The surface this binder covers on its target, a recombinase from Xanthomonadaceae, is mostly helical, with a hydrophobic patch bordered by acidic side chains and short loops. The binder is a 94-residue minibinder that meets it with two helices. All structures and binding outcomes here are computed rather than measured.

Target sequence: MGGSMRRGRSTGKASVAQQARMDAITDIGCIVCAALGHGFMHCQVHHLLVGGKHGQKRRGHDYTVGLCPWHHVGEPMAGLSHSACADRYGPSYAREPRRFREEIGTDDYLLDLQNTLIEQHMEKTSWRPAA

Starting binder: QDLKGFLEMLRVLFRVMLRNRKNKKKGRQTRRIFFKGFRNLFKKLKNKKKKRKLVEIELKNARILKKIAKSKDPKKAEREFRKLDRKLKKVLKQ

This is the structural model for those sequences.
Amino acid sequence: MGGSMRRGRSTGKASVAQQARMDAITDIGCIVCAALGHGFMHCQVHHLLVGGKHGQKRRGHDYTVGLCPWHHVGEPMAGLSHSACADRYGPSYAREPRRFREEIGTDDYLLDLQNTLIEQHMEKTSWRPAA
Amino acid sequence: QDLKGFLEMLRVLFRVMLRNRKNKKKGRQTRRIFFKGFRNLFKKLKNKKKKRKLVEIELKNARILKKIAKSKDPKKAEREFRKLDRKLKKVLKQ
Repeated sequence: MGGSMRRGRSTGKASVAQQARMDAITDIGCIVCAALGHGFMHCQVHHLLVGGKHGQKRRGHDYTVGLCPWHHVGEPMAGLSHSACADRYGPSYAREPRRFREEIGTDDYLLDLQNTLIEQHMEKTSWRPAA
Repeated sequence: QDLKGFLEMLRVLFRVMLRNRKNKKKGRQTRRIFFKGFRNLFKKLKNKKKKRKLVEIELKNARILKKIAKSKDPKKAEREFRKLDRKLKKVLKQ
């Protein structure tokens, strides 16, 4: 995300704190893989619908979590079938939203987990935004 | 690597539990995730010494998770978290 050109406007743009959040999400990887003991897995940014209309809350950088391709959209990983991924990694948010909510967590829980992981991440690194 | 990463995640799960001590649903979900993570890591570990250490950690932490979830005194819950966090940090340095 090479946003060097437009970040200087400040109105309606991501703050330093919001950029630090996005960087931390990327460094942490999939929060579900991590929580289930599978180690680091590259993630995609998933926008949660917590607390509002879908479109309005999607502009909020504070309502984001990192999910790997499997947990996010149900894209199989490591050459495994869909059923093998479900067995190993648990349900996919997109493919089995009810099972995901029951076995892993609700959007609200995922946000709590992500925010807590970010806090620990910031404590371990020198990365301390002025925000 | 895998054990170290799990222990770091465990510190996160305890903090989530502490912050949501009054929320029984989040408490149950945190404990469920903890046990799933433990089981997955236990299956992957081949070193008997590390497996034994993981079982010991799981037993102690399951008790502390219950104490934090049931505590009505936030200062007591925070003290239990701090004790556990210090022990986990010590194990992570080994």

Each round edits the running best and is compared with it. Edited residues belong to the binder, and the residues they touch belong to the target.

Q: Round 1 changes Lys26 to Arg, Gln29 to Asn and Asn40 to His, all in helix 2. Lys26 forms salt bridges with Asp108 and Asp112, Gln29 hydrogen-bonds to the backbone of Glu103 and Ile104, and Asn40 to that of Leu36. What happens?

A: The design ranks lower. His40 bonds to His38, but Arg26 makes neither salt bridge and the shorter Asn29 loses both backbone bonds, which probably outweighs that addition.

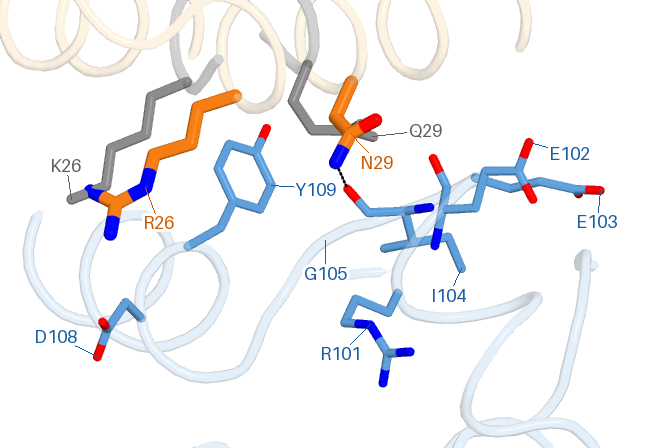
Gln29 to Asn and Lys26 to Arg near the target's Ile104, Asp108 and Tyr109, with old side chains gray, new ones orange and target residues blue. These views use one predicted model apiece and draw its polar contacts as dashes; the discussion ignores those that don't recur across predictions.

Q: Round 2 tries Glu8 to Arg, Lys25 to Ser and Gln29 to Arg. The backbone of Glu8, in helix 1, bonds to Gln120, Lys25 grazes Thr106, and Gln29 lies against Ile104, Gly105 and Tyr109. How does it fare?

A: A large loss is predicted. The binder docks differently, and neither arginine finds a lasting partner. Losing the bonds made by Gln29 may contribute.

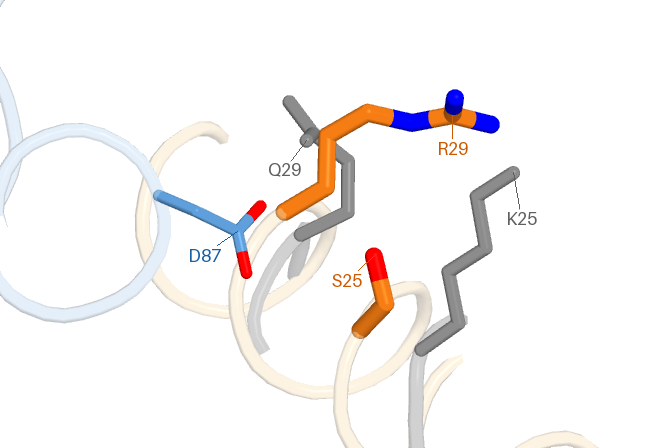
Gln29 to Arg and Lys25 to Ser with the target's Asp87, the old binder overlaid on the new pose.

Q: Round 3 brings Arg11 to Asn, Arg19 to His and Lys26 to Pro. Arg11 bonds to Gln120, Arg19 pairs with Glu119, and Lys26 with Asp108 and Asp112. What follows?

A: The binder is predicted to bind far more weakly. Its pose changes and all three positions disengage. Three positive charges are gone from an acidic surface, and proline may also distort helix 2.

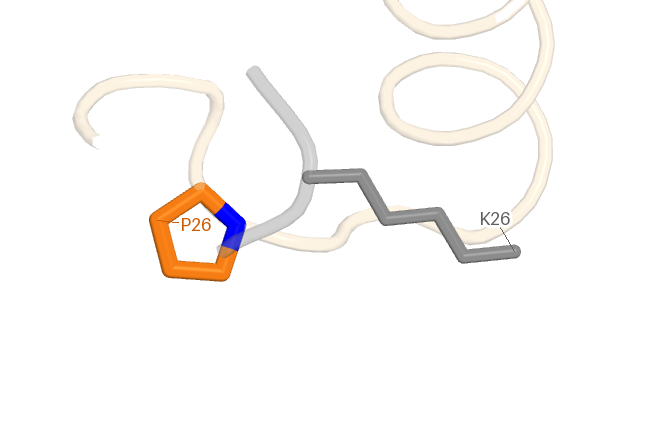
Lys26 to Pro, with the old binder overlaid on the new pose.

Q: Round 4 makes Val16 to Leu, Ile33 to Leu and Asn40 to Tyr. Val16 rests on Leu113 and Thr116, Ile33 on Ala35 and Tyr109, and Asn40 bonds to the Leu36 backbone. What is the result?

A: This is a predicted gain, and all three edits enter the running best. Leu16 additionally reaches Tyr109 and Asp112, Leu33 adds Ile104, and Tyr40 lies against Leu36 and His38. Broader nonpolar packing is the likely reason, though no single edit can be credited.

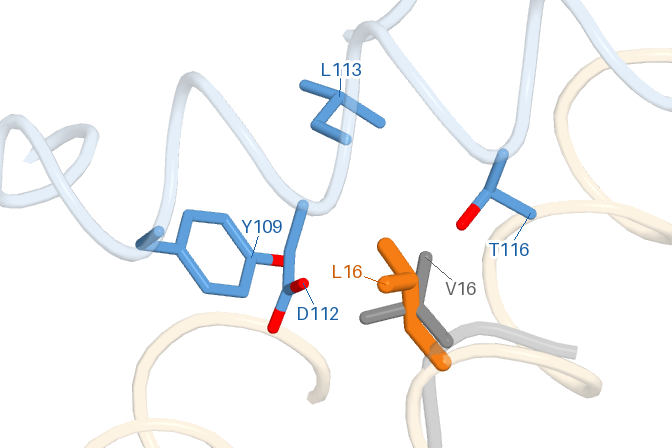
Val16 to Leu beside the target's Tyr109, Asp112, Leu113 and Thr116.

Q: Round 5 combines Glu8 to Arg, Gly37 to Thr and Tyr40 to Asn. Glu8 now engages Gln120 and Lys124, Gly37 skims Ala35 and Leu36, and Tyr40 covers Leu36 and His38. Where does it rank?

A: It ranks far lower. Thr37 and Asn40 each bond to the target's backbone, but the ring's packing is gone and Arg8 keeps only its backbone bond. The new bonds apparently cannot compensate.

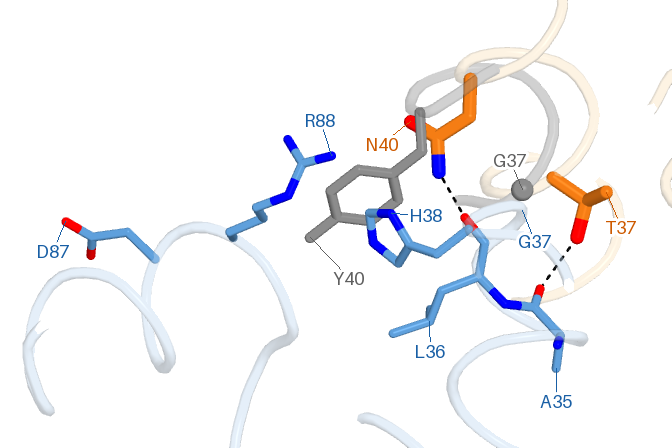
Tyr40 to Asn and Gly37 to Thr near the target's Ala35, Leu36 and His38.

Q: Round 6 has Arg19 to Ile, Lys26 to Tyr and Leu33 to Met. Arg19 holds Thr116 and Glu119, Lys26 holds Asp108 and Asp112, and Leu33 sits on Ala35, Ile104 and Tyr109. What is the effect?

A: The set is computed to be strongly unfavorable. Met33 keeps the same neighbors and Tyr26 hydrogen-bonds to Asp112 and the Asp108 backbone, while Ile19 loses contact. The missing salt bridges are a plausible cause.

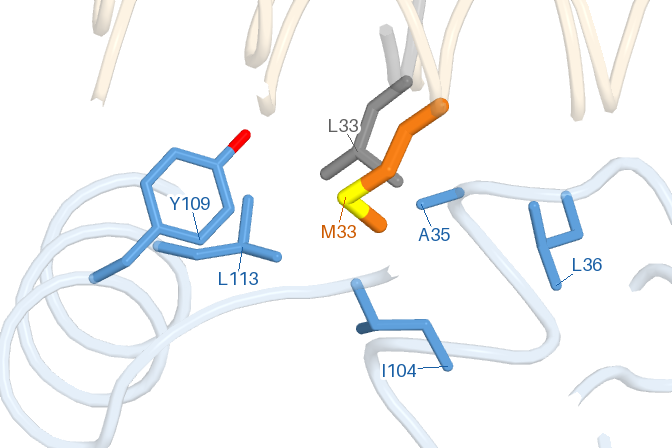
Leu33 to Met among the target's Ala35, Ile104 and Tyr109.

Q: In round 7 the edits are Arg11 to Pro, Lys26 to Arg and Lys44 to Leu. Arg11 bonds to Gln120, Lys26 bridges the two aspartates, and Lys44 brushes Gly37 and His38. What comes of them?

A: They are predicted to be very harmful. Pro11 hardly reaches Gln120, Arg26 keeps only the Asp112 salt bridge, and Leu44 has no steady partner. Proline probably also strains helix 1.

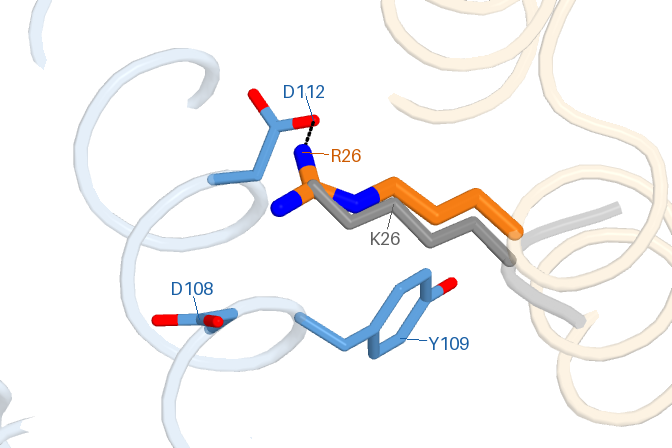
Lys26 to Arg beside the target's Asp108, Tyr109 and Asp112.

Q: Round 8 changes Leu13 to Met, Arg19 to Lys and Leu33 to Lys. Leu13 lightly touches Tyr109 and Leu113, Arg19 holds Thr116 and Glu119, and Leu33 covers Ala35, Ile104 and Tyr109. How does the binder respond?

A: Much weaker binding is predicted. The binder settles elsewhere, with none of the new residues engaged. A charge at position 33, facing hydrophobic groups, is the likeliest culprit.

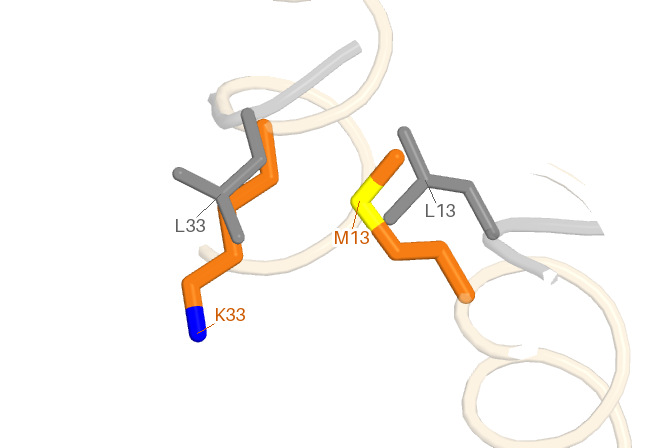
Leu33 to Lys and Leu13 to Met, with the old binder overlaid on the new pose.

Q: Round 9 tries Glu8 to Asn, Val12 to Ala and Lys44 to Gln. Glu8 engages Gln120 and Lys124, Val12 presses on Thr116, Leu117 and Gln120, and Lys44 brushes Gly37 and His38. What happens?

A: The design is predicted to bind more tightly and becomes the running best, with all three edits kept. Asn8 and the Ala12 backbone bond to Gln120, and Gln44 to the backbone of Leu36 and Gly37. The binder's Phe6 now meets the target's Ala35 and Gly37, and its Met9 reaches Ile31, so the smaller alanine may let helix 1 sit closer.

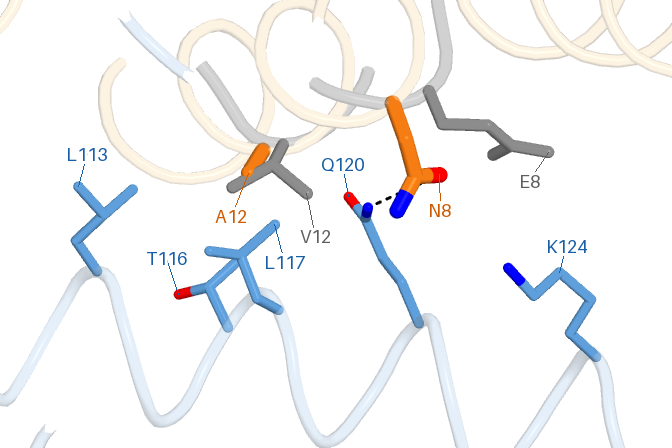
Val12 to Ala and Glu8 to Asn near the target's Thr116, Leu117, Gln120 and Lys124.

Q: Round 10 makes Arg15 to Lys, Lys26 to Arg and Leu33 to Phe. Arg15 pairs with Glu123, Lys26 with both aspartates, and Leu33 rests on Ala35 and Ile104. How does it compare?

A: It ranks much lower. Lys15 keeps its salt bridge and Phe33 adds Leu36 and Tyr109, but Arg26 again forms no bridge to Asp108, and the binder's Phe6 lifts off. The bulky ring may disturb the fit.

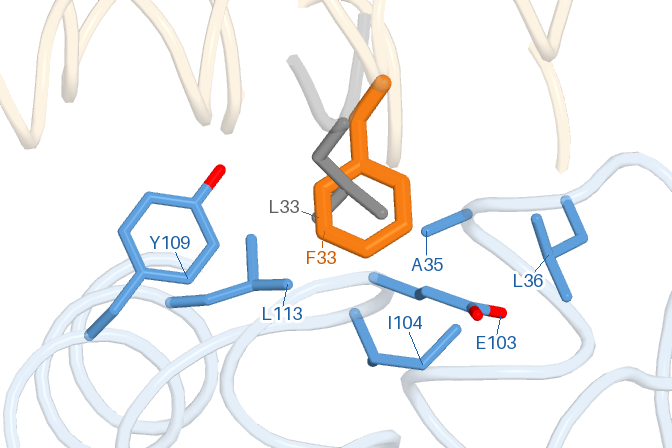
Leu33 to Phe among the target's Ala35, Leu36, Ile104 and Tyr109.

Q: Round 11 brings Met9 to Ala, Gln29 to Glu and Lys36 to Val. Met9 spans Ile31, Ala34, Ala35, Leu113 and Leu117, Gln29 now bonds to Thr106, and Lys36 pairs with Glu103. What is the outcome?

A: The edits are predicted to be harmless but no improvement, so they are not kept. Glu29 preserves the bonds to Thr106, while Ala9 retains only Ala34 and Ala35, and Val36 loses the salt bridge. A new one, from the binder's Lys43 to the target's Asp87, may offset this.

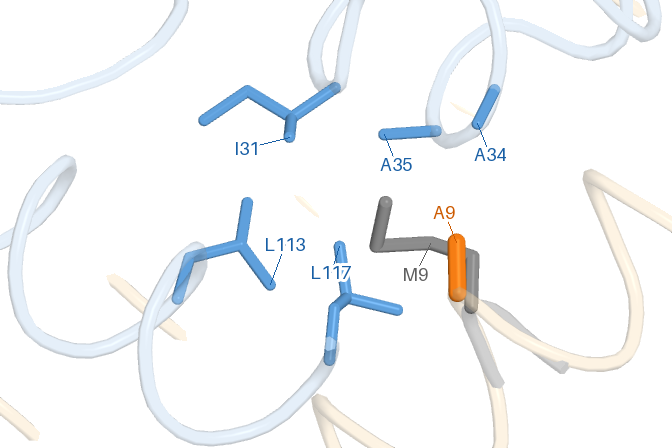
Met9 to Ala near the target's Ile31, Ala34, Ala35, Leu113 and Leu117.

Q: Round 12 combines Ala12 to Leu, Arg15 to Phe and Tyr40 to Glu. Ala12 nestles against Thr116 and Leu117, Arg15 pairs with Glu123, and Tyr40 now touches Leu36, Arg88, Tyr89 and Gly90. What follows?

A: The predicted loss is large. The binder adopts another pose, with all three positions detached. Leucine may crowd position 12, while the other edits remove a salt bridge and ring packing.

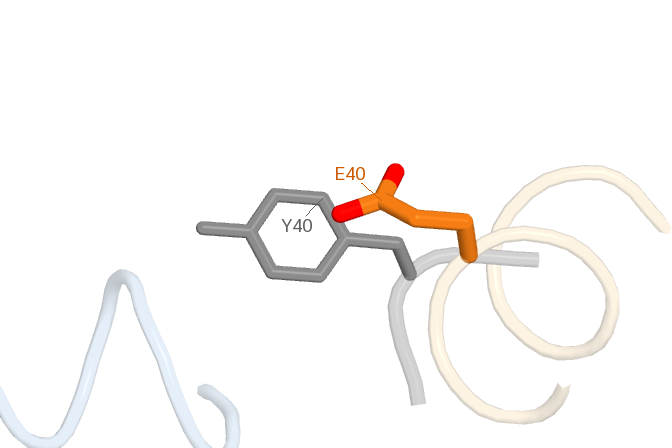
Tyr40 to Glu, with the old binder overlaid on the new pose.

Q: Round 13 has Gln1 to Met, Leu13 to Ile and Tyr40 to Asn. Gln1, in the opening loop, skims Gly37 to Gly39, Leu13 grazes Tyr109 and Leu113, and Tyr40 lies between Leu36 and Tyr89. How does it fare?

A: The combination is computed to be highly unfavorable. Met1 and Ile13 make no steady contact, and Asn40 only bonds to the Leu36 backbone. Since the other two positions contributed little contact, suspicion falls on the lost tyrosine.

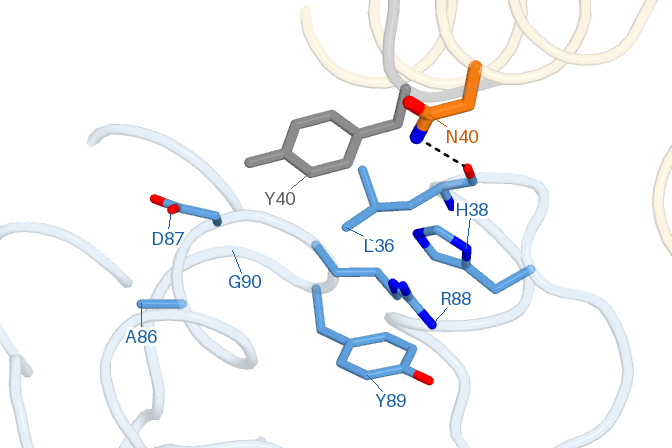
Tyr40 to Asn near the target's Leu36, Arg88, Tyr89 and Gly90.

Q: Round 14 changes Gln1 to Ser, Leu33 to Glu and Tyr40 to Leu. Gln1 skims the Gly37 loop, Leu33 rests on Ala35 and Ile104, and Tyr40 on Leu36 and Tyr89. What results?

A: The design is expected to bind far more weakly. The pose shifts, and none of the replacements holds a contact. Glutamate probably suits the nonpolar site poorly, and leucine may not substitute for the ring.

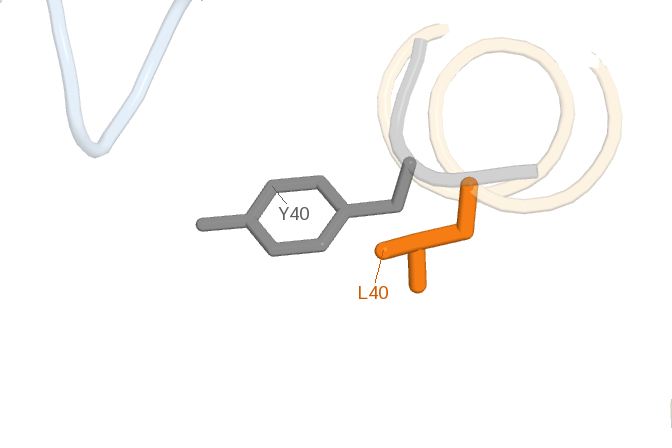
Tyr40 to Leu, with the old binder overlaid on the new pose.

Q: Round 15 tries Met9 to Val, Arg19 to Lys and Lys36 to Val. Met9 fills the patch around Ala34 and Leu117, Arg19 pairs with Glu119, and Lys36 with Glu103. Where does it rank?

A: It ranks about level, and the running best stands. Val9 keeps Ala34, Ala35 and Leu117, while Lys19 and Val36 make only glancing contact. The binder's Lys43 again pairs with the target's Asp87, perhaps compensating. This tolerance also suggests that Lys19 was not the main problem in round 8.

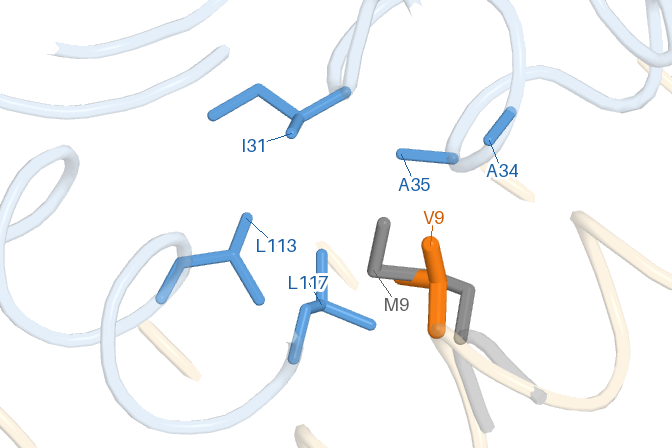
Met9 to Val beside the target's Ala34, Ala35 and Leu117.

Q: Round 16 makes Arg19 to Tyr, Leu33 to Asp and Tyr40 to His. Arg19 pairs with Glu119, Leu33 covers Ala35 and Ile104, and Tyr40 spans Leu36 and Arg88 to Gly90. What is the effect?

A: A steep loss is predicted. The binder docks differently and all three sites let go. Every charged residue tried at position 33 has come with a displaced pose, suggesting that it needs to be hydrophobic.

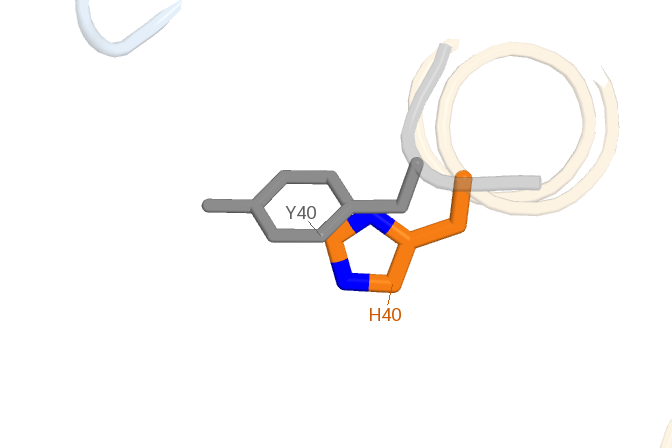
Tyr40 to His, with the old binder overlaid on the new pose.

Q: In round 17 the edits are Arg32 to Leu, Gly37 to Ala and Lys43 to Asn. Arg32 bonds to the Glu102 backbone, Lys43 to the Asp87 backbone, and Gly37 skims Ala35 and Leu36. What happens?

A: They are predicted to be severely harmful. Leu32 and Ala37 make only faint contact, and Asn43 has no steady partner. Both backbone bonds vanish, probably because the replacements lack the reach or the hydrogen-bond donor.

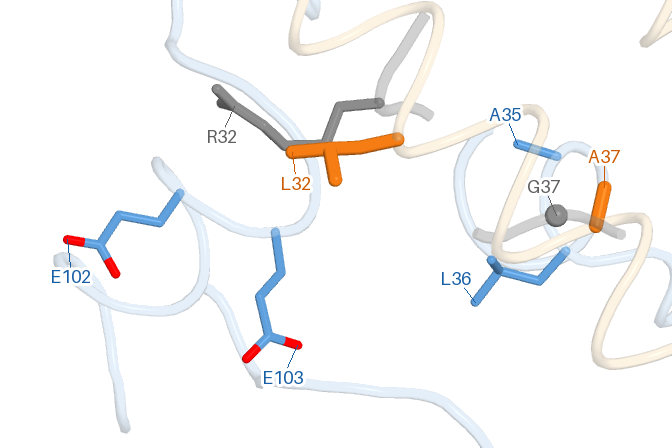
Arg32 to Leu and Gly37 to Ala near the target's Ala35, Leu36, Glu102 and Glu103.

Q: Round 18 brings Asp2 to Asn, Arg11 to Lys and Leu41 to Ile. Asp2 grazes Gly39, Arg11 lies on Gln120 and now pairs with Glu123, and Leu41 brushes Leu36 and Gly37. How does it compare?

A: The design ranks lower. Asn2 and Ile41 stay peripheral, and Lys11 keeps Gln120 but not the salt bridge. That bridge also disappears in rounds 11 and 15 with no predicted penalty, so the contacts do not fully explain the drop.

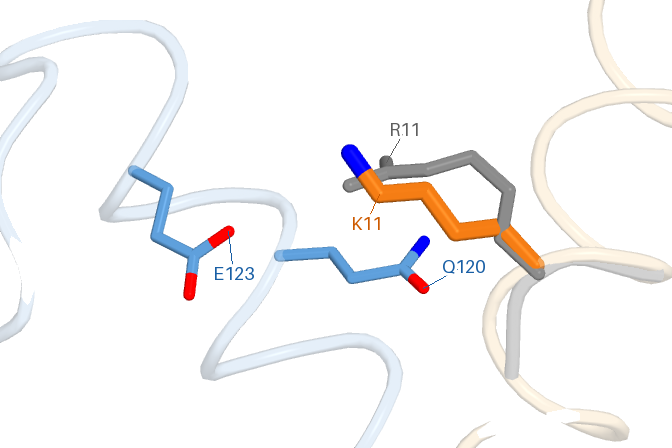
Arg11 to Lys beside the target's Gln120 and Glu123.

Q: Round 19 combines Gln1 to Arg, Asp2 to Gln and Thr30 to Asp. Gln1 and Asp2 lightly touch the loop around Gly39, and Thr30 bonds to Tyr109. What is the outcome?

A: Weaker binding is predicted. Arg1 remains marginal, Gln2 gains a bond to the Gly37 backbone, and Asp30 keeps Tyr109, but the binder's Leu16 slips off that ring. An added negative charge near an acidic surface may be responsible.

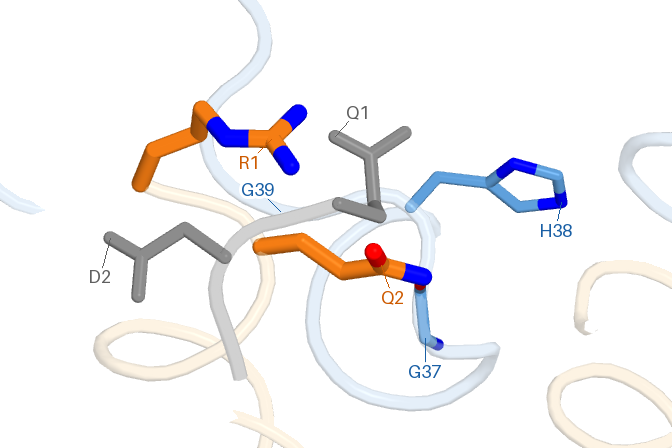
Asp2 to Gln and Gln1 to Arg beside the target's Gly37, His38 and Gly39.

The best design overall is the one from round 9, which ranks far higher than the start and has a confidently predicted interface. It carries Glu8 to Asn, Val12 to Ala, Val16 to Leu, Ile33 to Leu, Asn40 to Tyr and Lys44 to Gln.

Final binder: QDLKGFLNMLRALFRLMLRNRKNKKKGRQTRRLFFKGFRYLFKQLKNKKKKRKLVEIELKNARILKKIAKSKDPKKAEREFRKLDRKLKKVLKQ

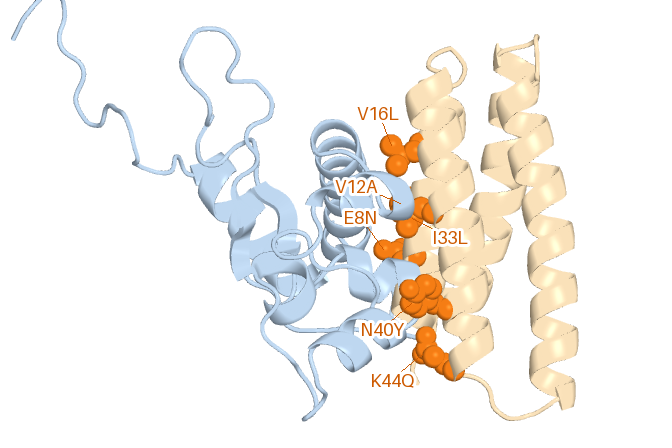
The final complex, with the target pale blue, the binder pale orange and the side chains that differ from the start as orange spheres.

Because edits always came in groups, the lessons for single positions are inferences. The predictions favor a fitted nonpolar core: a small residue at binder position 12 against the target's Thr116 and Leu117, leucine at 16 against Tyr109 and Leu113, leucine at 33 against Ala35 and Ile104, and tyrosine at 40 against Leu36 and Tyr89. Position 9 appears to tolerate smaller nonpolar residues.

Around that core, they favor positive charge facing the target's acids, notably the binder's Lys26 at Asp108 and Asp112, with its arginines along helix 1 at Glu119 and Glu123. Hydrogen bonds complete the rim: the binder's Asn8 to the target's Gln120, Gln29 to Thr106, Thr30 to Tyr109, and Arg32, Lys43 and Gln44 to exposed backbone. The binder's Lys36 looks more dispensable.

The predictions disfavor charge at binder position 33, bulk at 12 or 37, proline within the helices, and replacing Lys26 or Tyr40.